Student: The target is the C-terminal domain of a protein annotated as sporulation initiation factor Spo0A, and the binder is a nanobody.

Target: MSMMSIYQKIAEAHGVSAEEVKKDMQAAIDHAYKSKHKSGIEKAYLNSVPRKGEIPTPEEFIVYAVRQMKKDS

Starting nanobody: QVQLVESGGGLVQAGGSLRLSCAASGFSSYIARMHWYRQAPGKEREWVAAIRLGDGSTHYADSVKGRFTISRDNAKNTVYLQMNSLKPEDTAVYYCNVFALELGRGFGHYWGQGTQVTVSS

Folding the sequences together gives this model.
């Protein structure tokens, strides 16, 4: 499933644009990386997300998250 | 997980005001957007207002524009709905809903249990 398709499905469920969904996802990711009160498990998860910059894009984050869900099988 | 507690509902006369609160808590979950919805008896749930926690932008259903204001406490994961000039048609159970990132599971939606608002004529 493409990233645009993911954004569009979420956007339809909430009556907002795909661009708004992308901004919201980035804001939540930013919050997670900037939080001062992360557990060791949370830190390990966040440190494992591949990314070019200091904080992953929604695309980078979701690719990793989907791979982790498949490994849990 | 994300836990939501609504409060501030009650009985009020038409023309009056109420302020609803939605407090969010939970570990490993990071909130991006909060919504208020409402459901009157025998009707479908309808969207009322939204606030984005990233930039603070707000959005309203046409039926409440100019009367309701959504806002947030910048120090807390708490969102408010100030309801002014209330009408009997505003009578409903008001629900808080969040869009949040849950580490290990991805993005998801969470609902509170609701708070009753009754507007008498």
């Amino acid at each position: 499933m493409s990233m645009m398709s993911i954004y569009q499905k979420i956007a339809e469920a909430h009556g907002v644009s795909a661009e708004e969904v992308k901004k919201d996802m980035q804001a939540a990711i930013d919050h997670a990386y900037k939080s001062k009160h992360k557990s060791g498990i949370e830190k390990a998860y966040l440190n494992s997300v591949p990314r070019k910059g200091e904080i992953p894009t929604p695309e980078e984050f979701i690719v990793y998250a989907v791979r982790q869900m498949k490994k849990d099988s | 997980q994300v836990q939501l507690v609504e409060s501030g509902g009650g009985l009020v006369q038409a023309g009056g005001s109420l302020r609803l609160s939605c407090a969010a808590s939970g570990f490993s979950s990071y909130i991006a957007r909060m919504h208020w919805y409402r459901q009157a008896p025998g009707k479908e749930r309808e969207w009322v207002a939204a606030i984005r926690l990233g930039d603070g932008s707000t959005h309203y259903a046409d039926s409440v524009k100019g009367r309701f204001t959504i806002s947030r406490d910048n120090a807390k994961n708490t969102v408010y709905l100030q309801m002014n000039s209330l009408k009997p048609e505003d009578t409903a159970v008001y629900y808080c809903n969040v869009f949040a990132l849950e580490l290990g599971r991805g993005f998801g939606h969470y609902w509170g249990q609701g708070t009753q608002v009754t507007v008498s004529s």

What is the site like?

Tutor: It is mostly helical, with hydrophobic residues such as M25, I29 and F61 alongside acidic E20, D24 and E42. All structures and binding outcomes here are computed, not measured. Numbering is sequential along each chain, not an antibody scheme. Mutated residues are the binder's, and their contacts are the target's.

Student: Binder G54 grazes A27, L103 touches E42, Y45, L46 and F61, and G104 skims Y45 and M69. How does G54→L + L103→V + G104→M compare with the start?

Tutor: It is predicted to come out ahead and becomes the parent, the design that subsequent variants build on. L54 meets K23 and A27, V103 gives up F61, and M104 lies against I41 and Y45. Replacing glycines probably buries more hydrophobic surface.

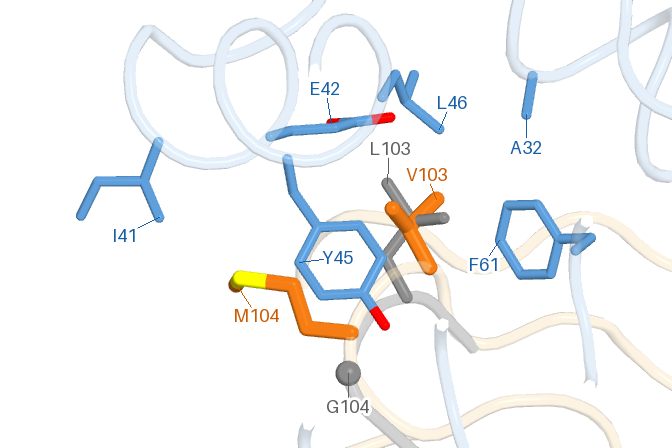
L103→V + G104→M near target I41, Y45 and F61, with old side chains gray, new ones orange and target residues blue. In every panel, a dashed line is a polar contact in that particular model; the text goes by what most predictions agree on, which may be fewer bonds.

Student: L53 touches A27, R105 grazes M69, and F107 covers M25, A28 and I29. How does L53→K + R105→Y + F107→D alter recognition?

Tutor: Predicted recognition worsens sharply, with no reliable placement. Putting charges on hydrophobic contacts is a likely cause.

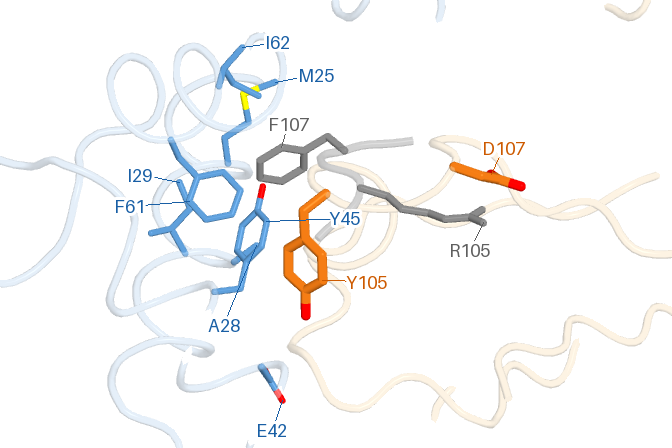
R105→Y + F107→D near target M25, A28 and I29.

Student: S28 hydrogen-bonds to E42, and H109 to H14. Is binding better after S28→Y + H109→D?

Tutor: Better, the prediction says, so both carry forward. Y28 hydrogen-bonds to S39 and leans on E42, while D109 keeps the H14 bond. Aspartate may suit that histidine, but either mutation could be responsible.

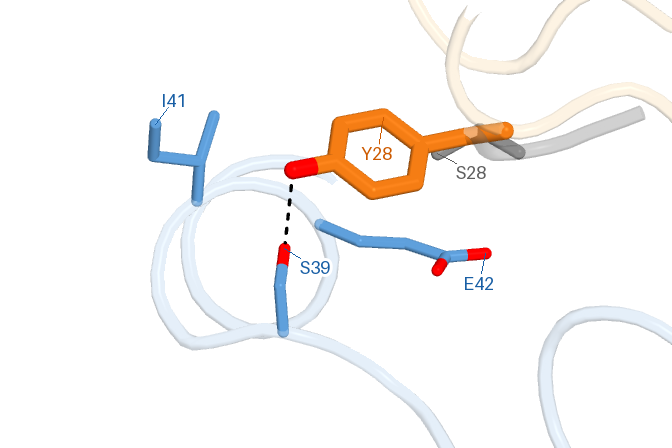
S28→Y near target S39 and E42.

Student: Binder A32 touches D24, and F99 touches I10, H14 and M25. What does A32→L + F99→R do to affinity?

Tutor: Expected affinity falls steeply, and the pose is uncertain. Arginine probably suits that largely hydrophobic patch poorly, and leucine may crowd D24.

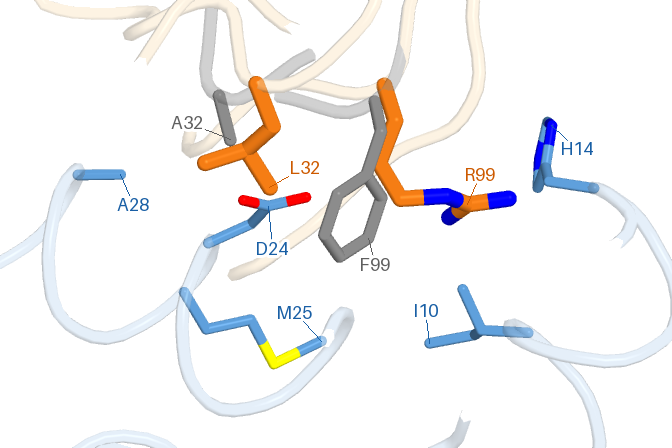
F99→R + A32→L near target I10, D24 and M25.

Student: Y28 contacts S39 and E42, and binder A32 sits against D24. Is Y28→K + A32→N likely to reinforce the interaction?

Tutor: No, it is predicted to be badly undermined. N32 hydrogen-bonds to D24's backbone, but K28 finds no lasting partner and binder R52 loses its E20 salt bridge. The larger residue at 32 may shift the fit.

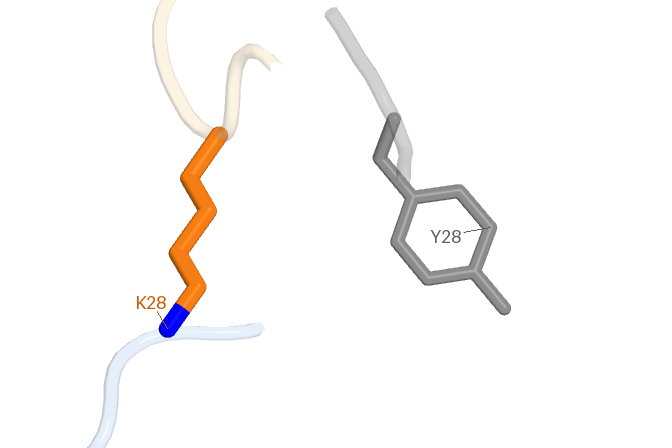
Y28→K, with the old binder laid onto the new pose and no target residue close enough to draw.

Student: L54 rests on K23 and A27, and R105 brushes M69. How does L54→I + R105→M stack up against the parent?

Tutor: Far behind in the prediction, with no dependable pose. The contacts don't explain so large a drop.

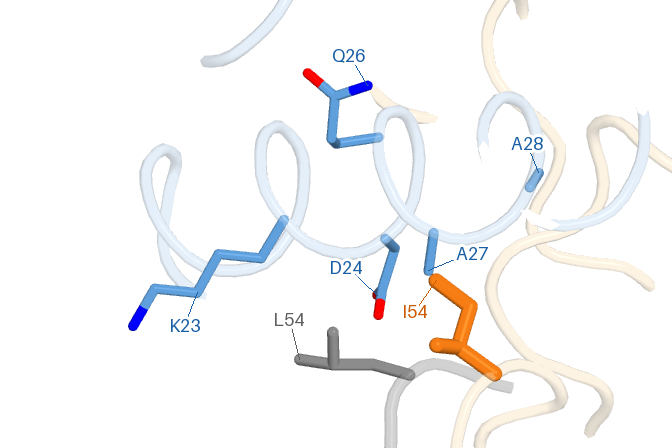
L54→I near target K23 and A27, with the variant laid onto the parent's pose.

Student: Y28 hydrogen-bonds to S39, and D109 to H14. What happens to recognition with Y28→R + D109→A?

Tutor: Modelled recognition worsens. R28 forms a salt bridge with E42, but A109 lets go of H14 and binder R52 loses its bridge to E20. The new charge pair apparently cannot compensate.

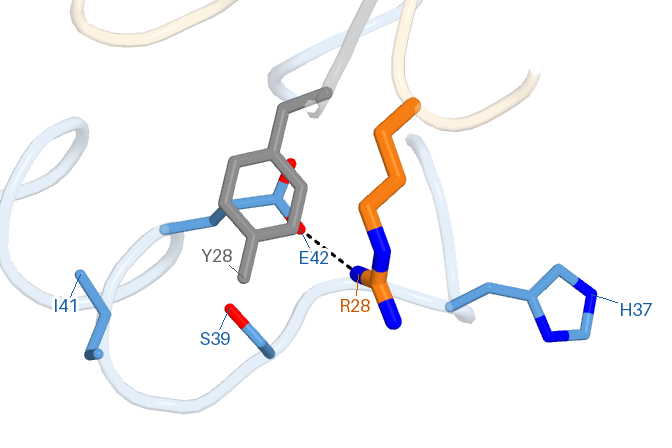
Y28→R near target S39 and E42.

Student: Binder A32 meets D24, and M104 meets I41 and Y45. Does A32→P + M104→G improve binding?

Tutor: No, predicted binding is much worse, without a credible pose. Glycine removes a hydrophobic contact, and proline may distort CDR1.

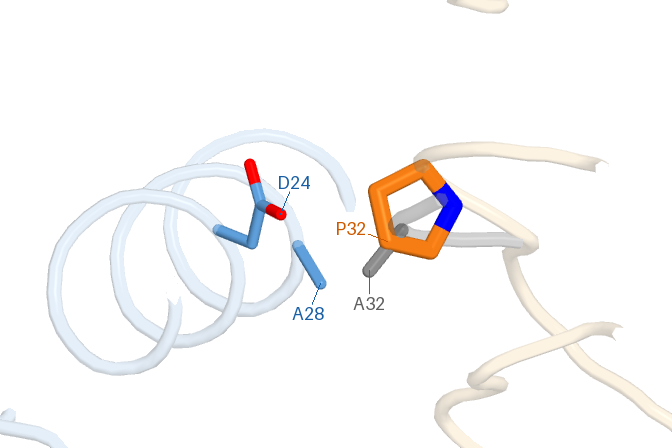
A32→P near target D24 and A28.

Student: Y30 touches target H31 and A32 and hydrogen-bonds to E42, while L54 touches K23 and A27. How would you categorise Y30→N + L54→M?

Tutor: Affinity-reducing, as computed. M54 keeps both contacts, but N30 retains only target A32, so the missing ring is the likelier cause.

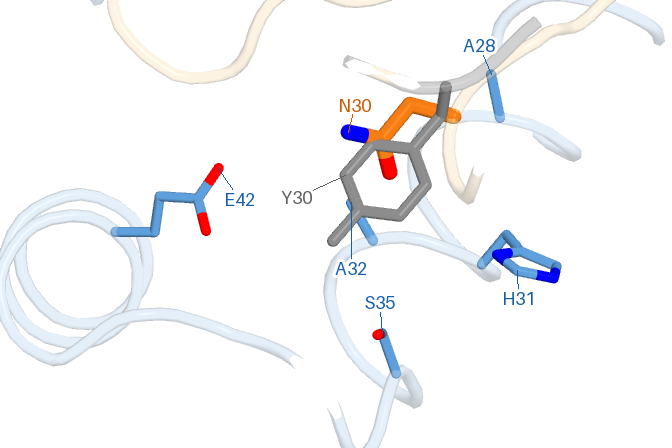
Y30→N near target H31, A32 and E42.

Student: F27 has no regular partner, Y28 contacts S39 and E42, and R52 forms salt bridges with E20 and D24. Does F27→L + Y28→Q + R52→K strengthen the interaction?

Tutor: No, it is expected to weaken. L27 stays unengaged, Q28 only brushes E42, and K52 holds just E20. Arginine's broad charged tip probably spans both acids better.

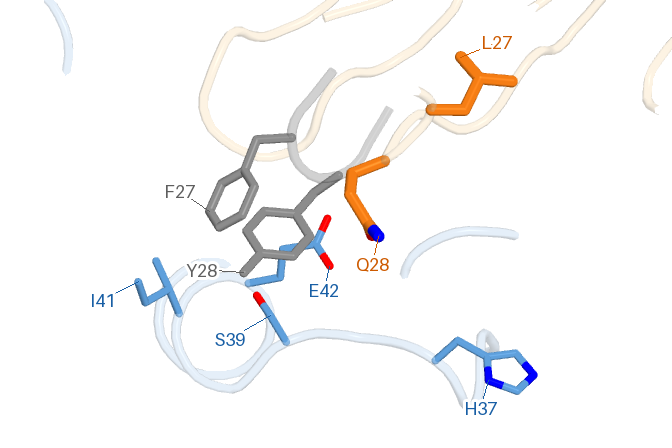
Y28→Q + F27→L near target S39 and E42.

Student: Y30 contacts target H31, A32 and E42, and G106 skims A65. Where does Y30→N + G106→R stand?

Tutor: Far behind the parent in the prediction, with no trustworthy pose. Besides the loss of tyrosine, arginine may disrupt a CDR3 turn that favors glycine.

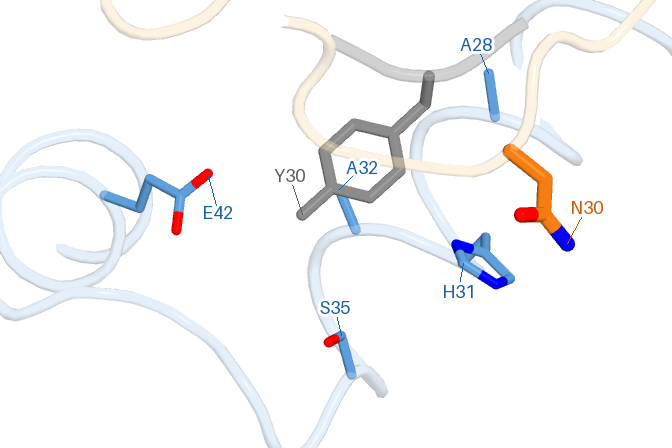
Y30→N near target H31, S35 and E42.

Student: R33 forms a salt bridge with D24, and D109 hydrogen-bonds to H14. How does R33→I + D109→E affect recognition?

Tutor: Predicted recognition is much poorer. I33 touches H14 and D24, and E109 touches H14, but both polar bonds vanish. Proximity alone seems insufficient here.

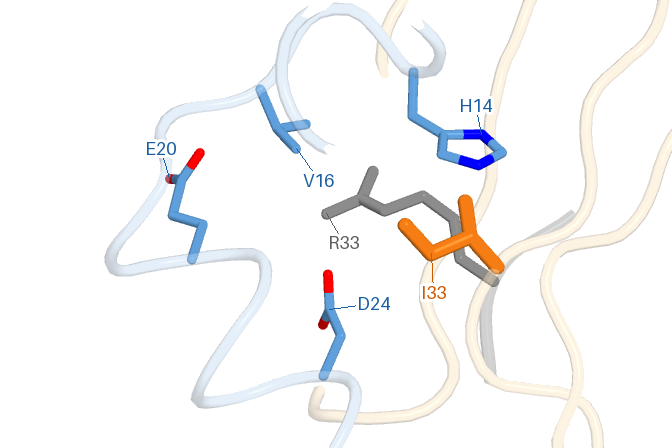
R33→I near target H14, E20 and D24.

Student: Y28 contacts S39 and E42, while S29 has no consistent contact. Is binding better with Y28→S + S29→L?

Tutor: Yes, as modelled, and this is the new parent. S28 regains its E42 hydrogen bond, and L29 stays off the target. The gain isn't clearly explained, but the earlier improvement may have owed more to D109 than to Y28.

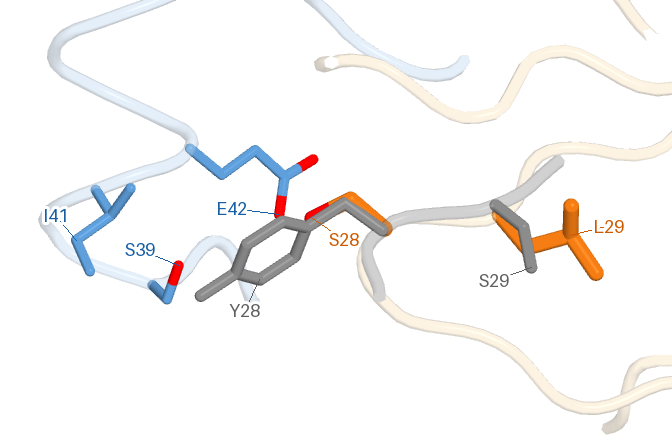
Y28→S + S29→L near target S39 and E42.

Student: Binder A32 touches D24, L54 touches K23 and A27, and L101 touches A28, I29 and F61. What about affinity after A32→V + L54→N + L101→I?

Tutor: It is predicted to drop greatly. I101 keeps the same partners, V32 adds A28, and N54 merely grazes A27. Crowding at 32 or lost hydrophobic contact at 54 could be responsible.

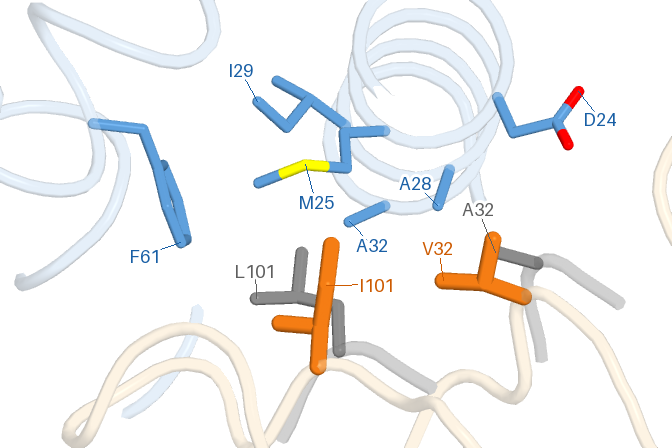
L101→I + A32→V near target D24, A28 and F61.

Student: M34 has no persistent target contact, and L53 touches A27. Is M34→A + L53→Y likely to reinforce the interaction?

Tutor: No, the prediction leaves it about as is, and the parent stays. Neither new residue holds onto the target, so leucine's A27 contact seems dispensable.

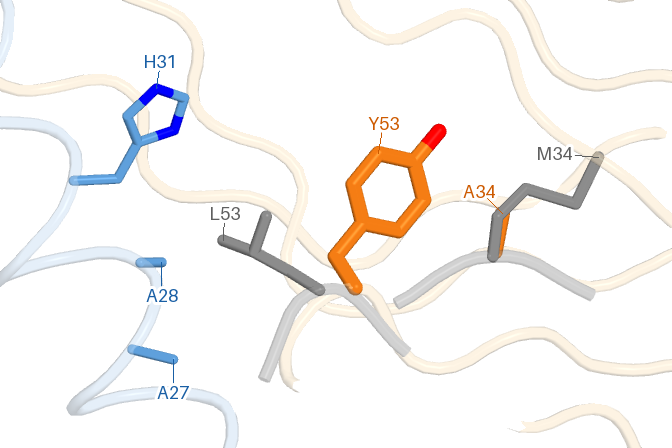
L53→Y + M34→A near target A27 and H31.

Student: R52 pairs with E20 and D24, and D109 with H14. How does R52→Q + D109→N compare?

Tutor: It is predicted to trail far behind, with no convincing pose. Both mutations remove a charge, and glutamine cannot form those salt bridges, which probably matters.

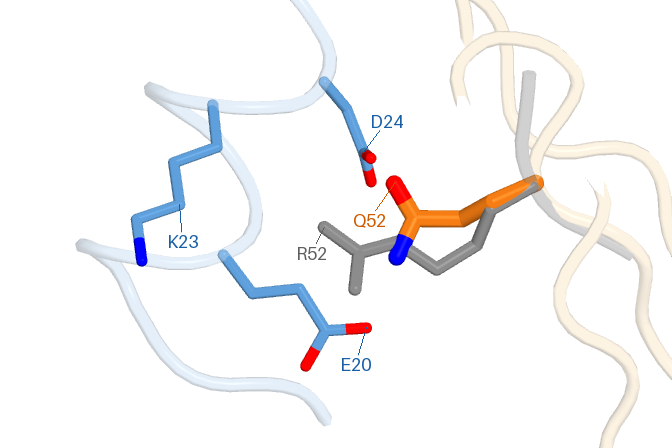
R52→Q near target E20 and D24, with the variant laid onto the parent's pose.

Student: L53 touches A27, while E102 has no stable partner. How does L53→Y + E102→V alter recognition?

Tutor: Modelled recognition improves, and both mutations are kept. Y53 now rests against H31, while V102 makes no lasting contact. Since tyrosine brought no gain alongside M34→A, removing an acid near an acidic target may be what helps, though neither mutation is isolated.

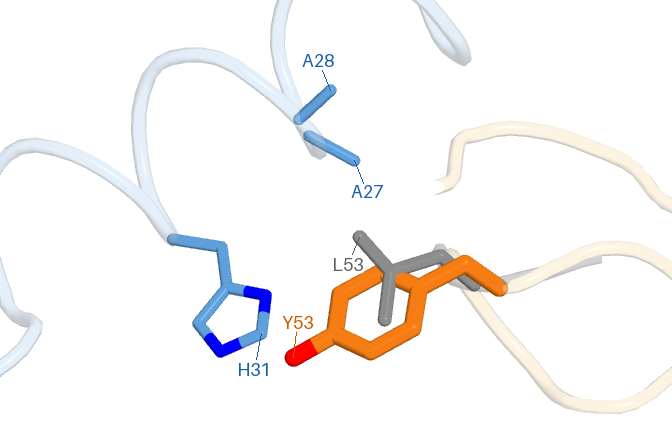
L53→Y near target A27 and H31.

Student: R52 bridges E20 and D24, and F107 covers M25, A28 and I29. Does R52→K + F107→L bind better?

Tutor: No, much worse by prediction. Lysine again holds only E20, L107 loses A28, and binder F99 slips off I10. Similar chemistry apparently cannot substitute for shape and reach.

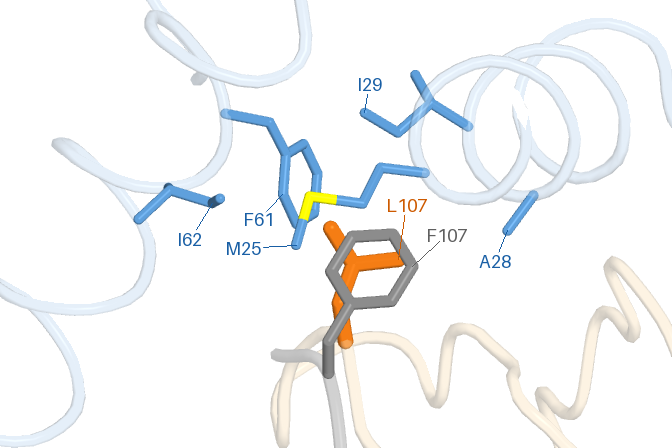
F107→L near target M25, A28 and I29.

Student: Y30 contacts target H31, A32, S35 and E42, and L54 touches A27. How would you class Y30→W + L54→A?

Tutor: As affinity-reducing in the prediction. W30 keeps most contacts, including the E42 hydrogen bond, but A54 only skims K23, D24 and A27, and binder Y53 leaves H31. A looser CDR2 fit may explain it.

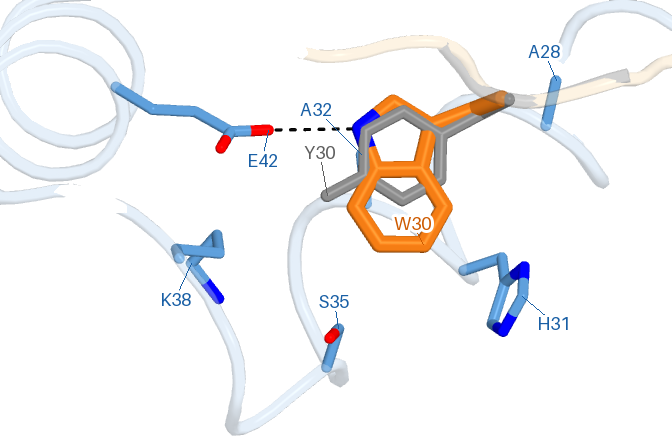
Y30→W near target H31, S35 and E42.

Student: Which design is best overall?

Tutor: The one carrying S29→L + L53→Y + G54→L + E102→V + L103→V + G104→M + H109→D. It is predicted to bind far better than the start, with a confidently modelled interface.

Its sequence: QVQLVESGGGLVQAGGSLRLSCAASGFSLYIARMHWYRQAPGKEREWVAAIRYLDGSTHYADSVKGRFTISRDNAKNTVYLQMNSLKPEDTAVYYCNVFALVVMRGFGDYWGQGTQVTVSS

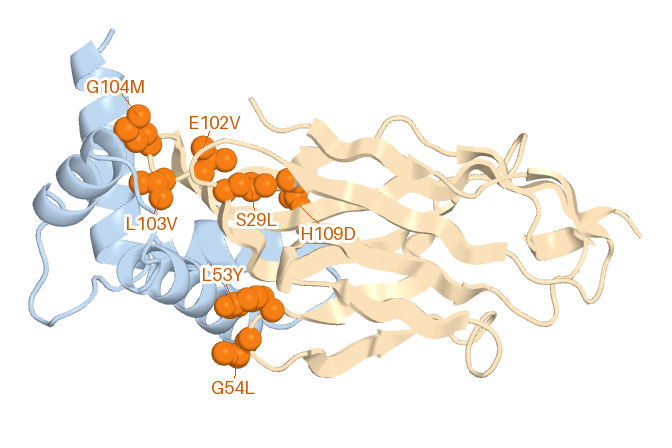
The final complex, with the target pale blue, the binder pale orange and side chains that differ from the start as orange spheres.

Student: So what does this target want?

Tutor: The predictions favor a hydrophobic CDR3, with F99 against target I10 and M25, L101 and F107 over A28 and I29, and V103 and M104 beside Y45. They also favor arginines at binder 33 and 52 for target E20 and D24, and aspartate at 109 for H14. Binder S28 and Y30 supply hydrogen bonds to E42, while Y53 and L54 cover target H31 and A27.

They disfavor charges on the hydrophobic patch, replacing either of those arginines, enlarging binder A32, and shrinking Y30 or L54. Because mutations always come in groups, these preferences remain inferences.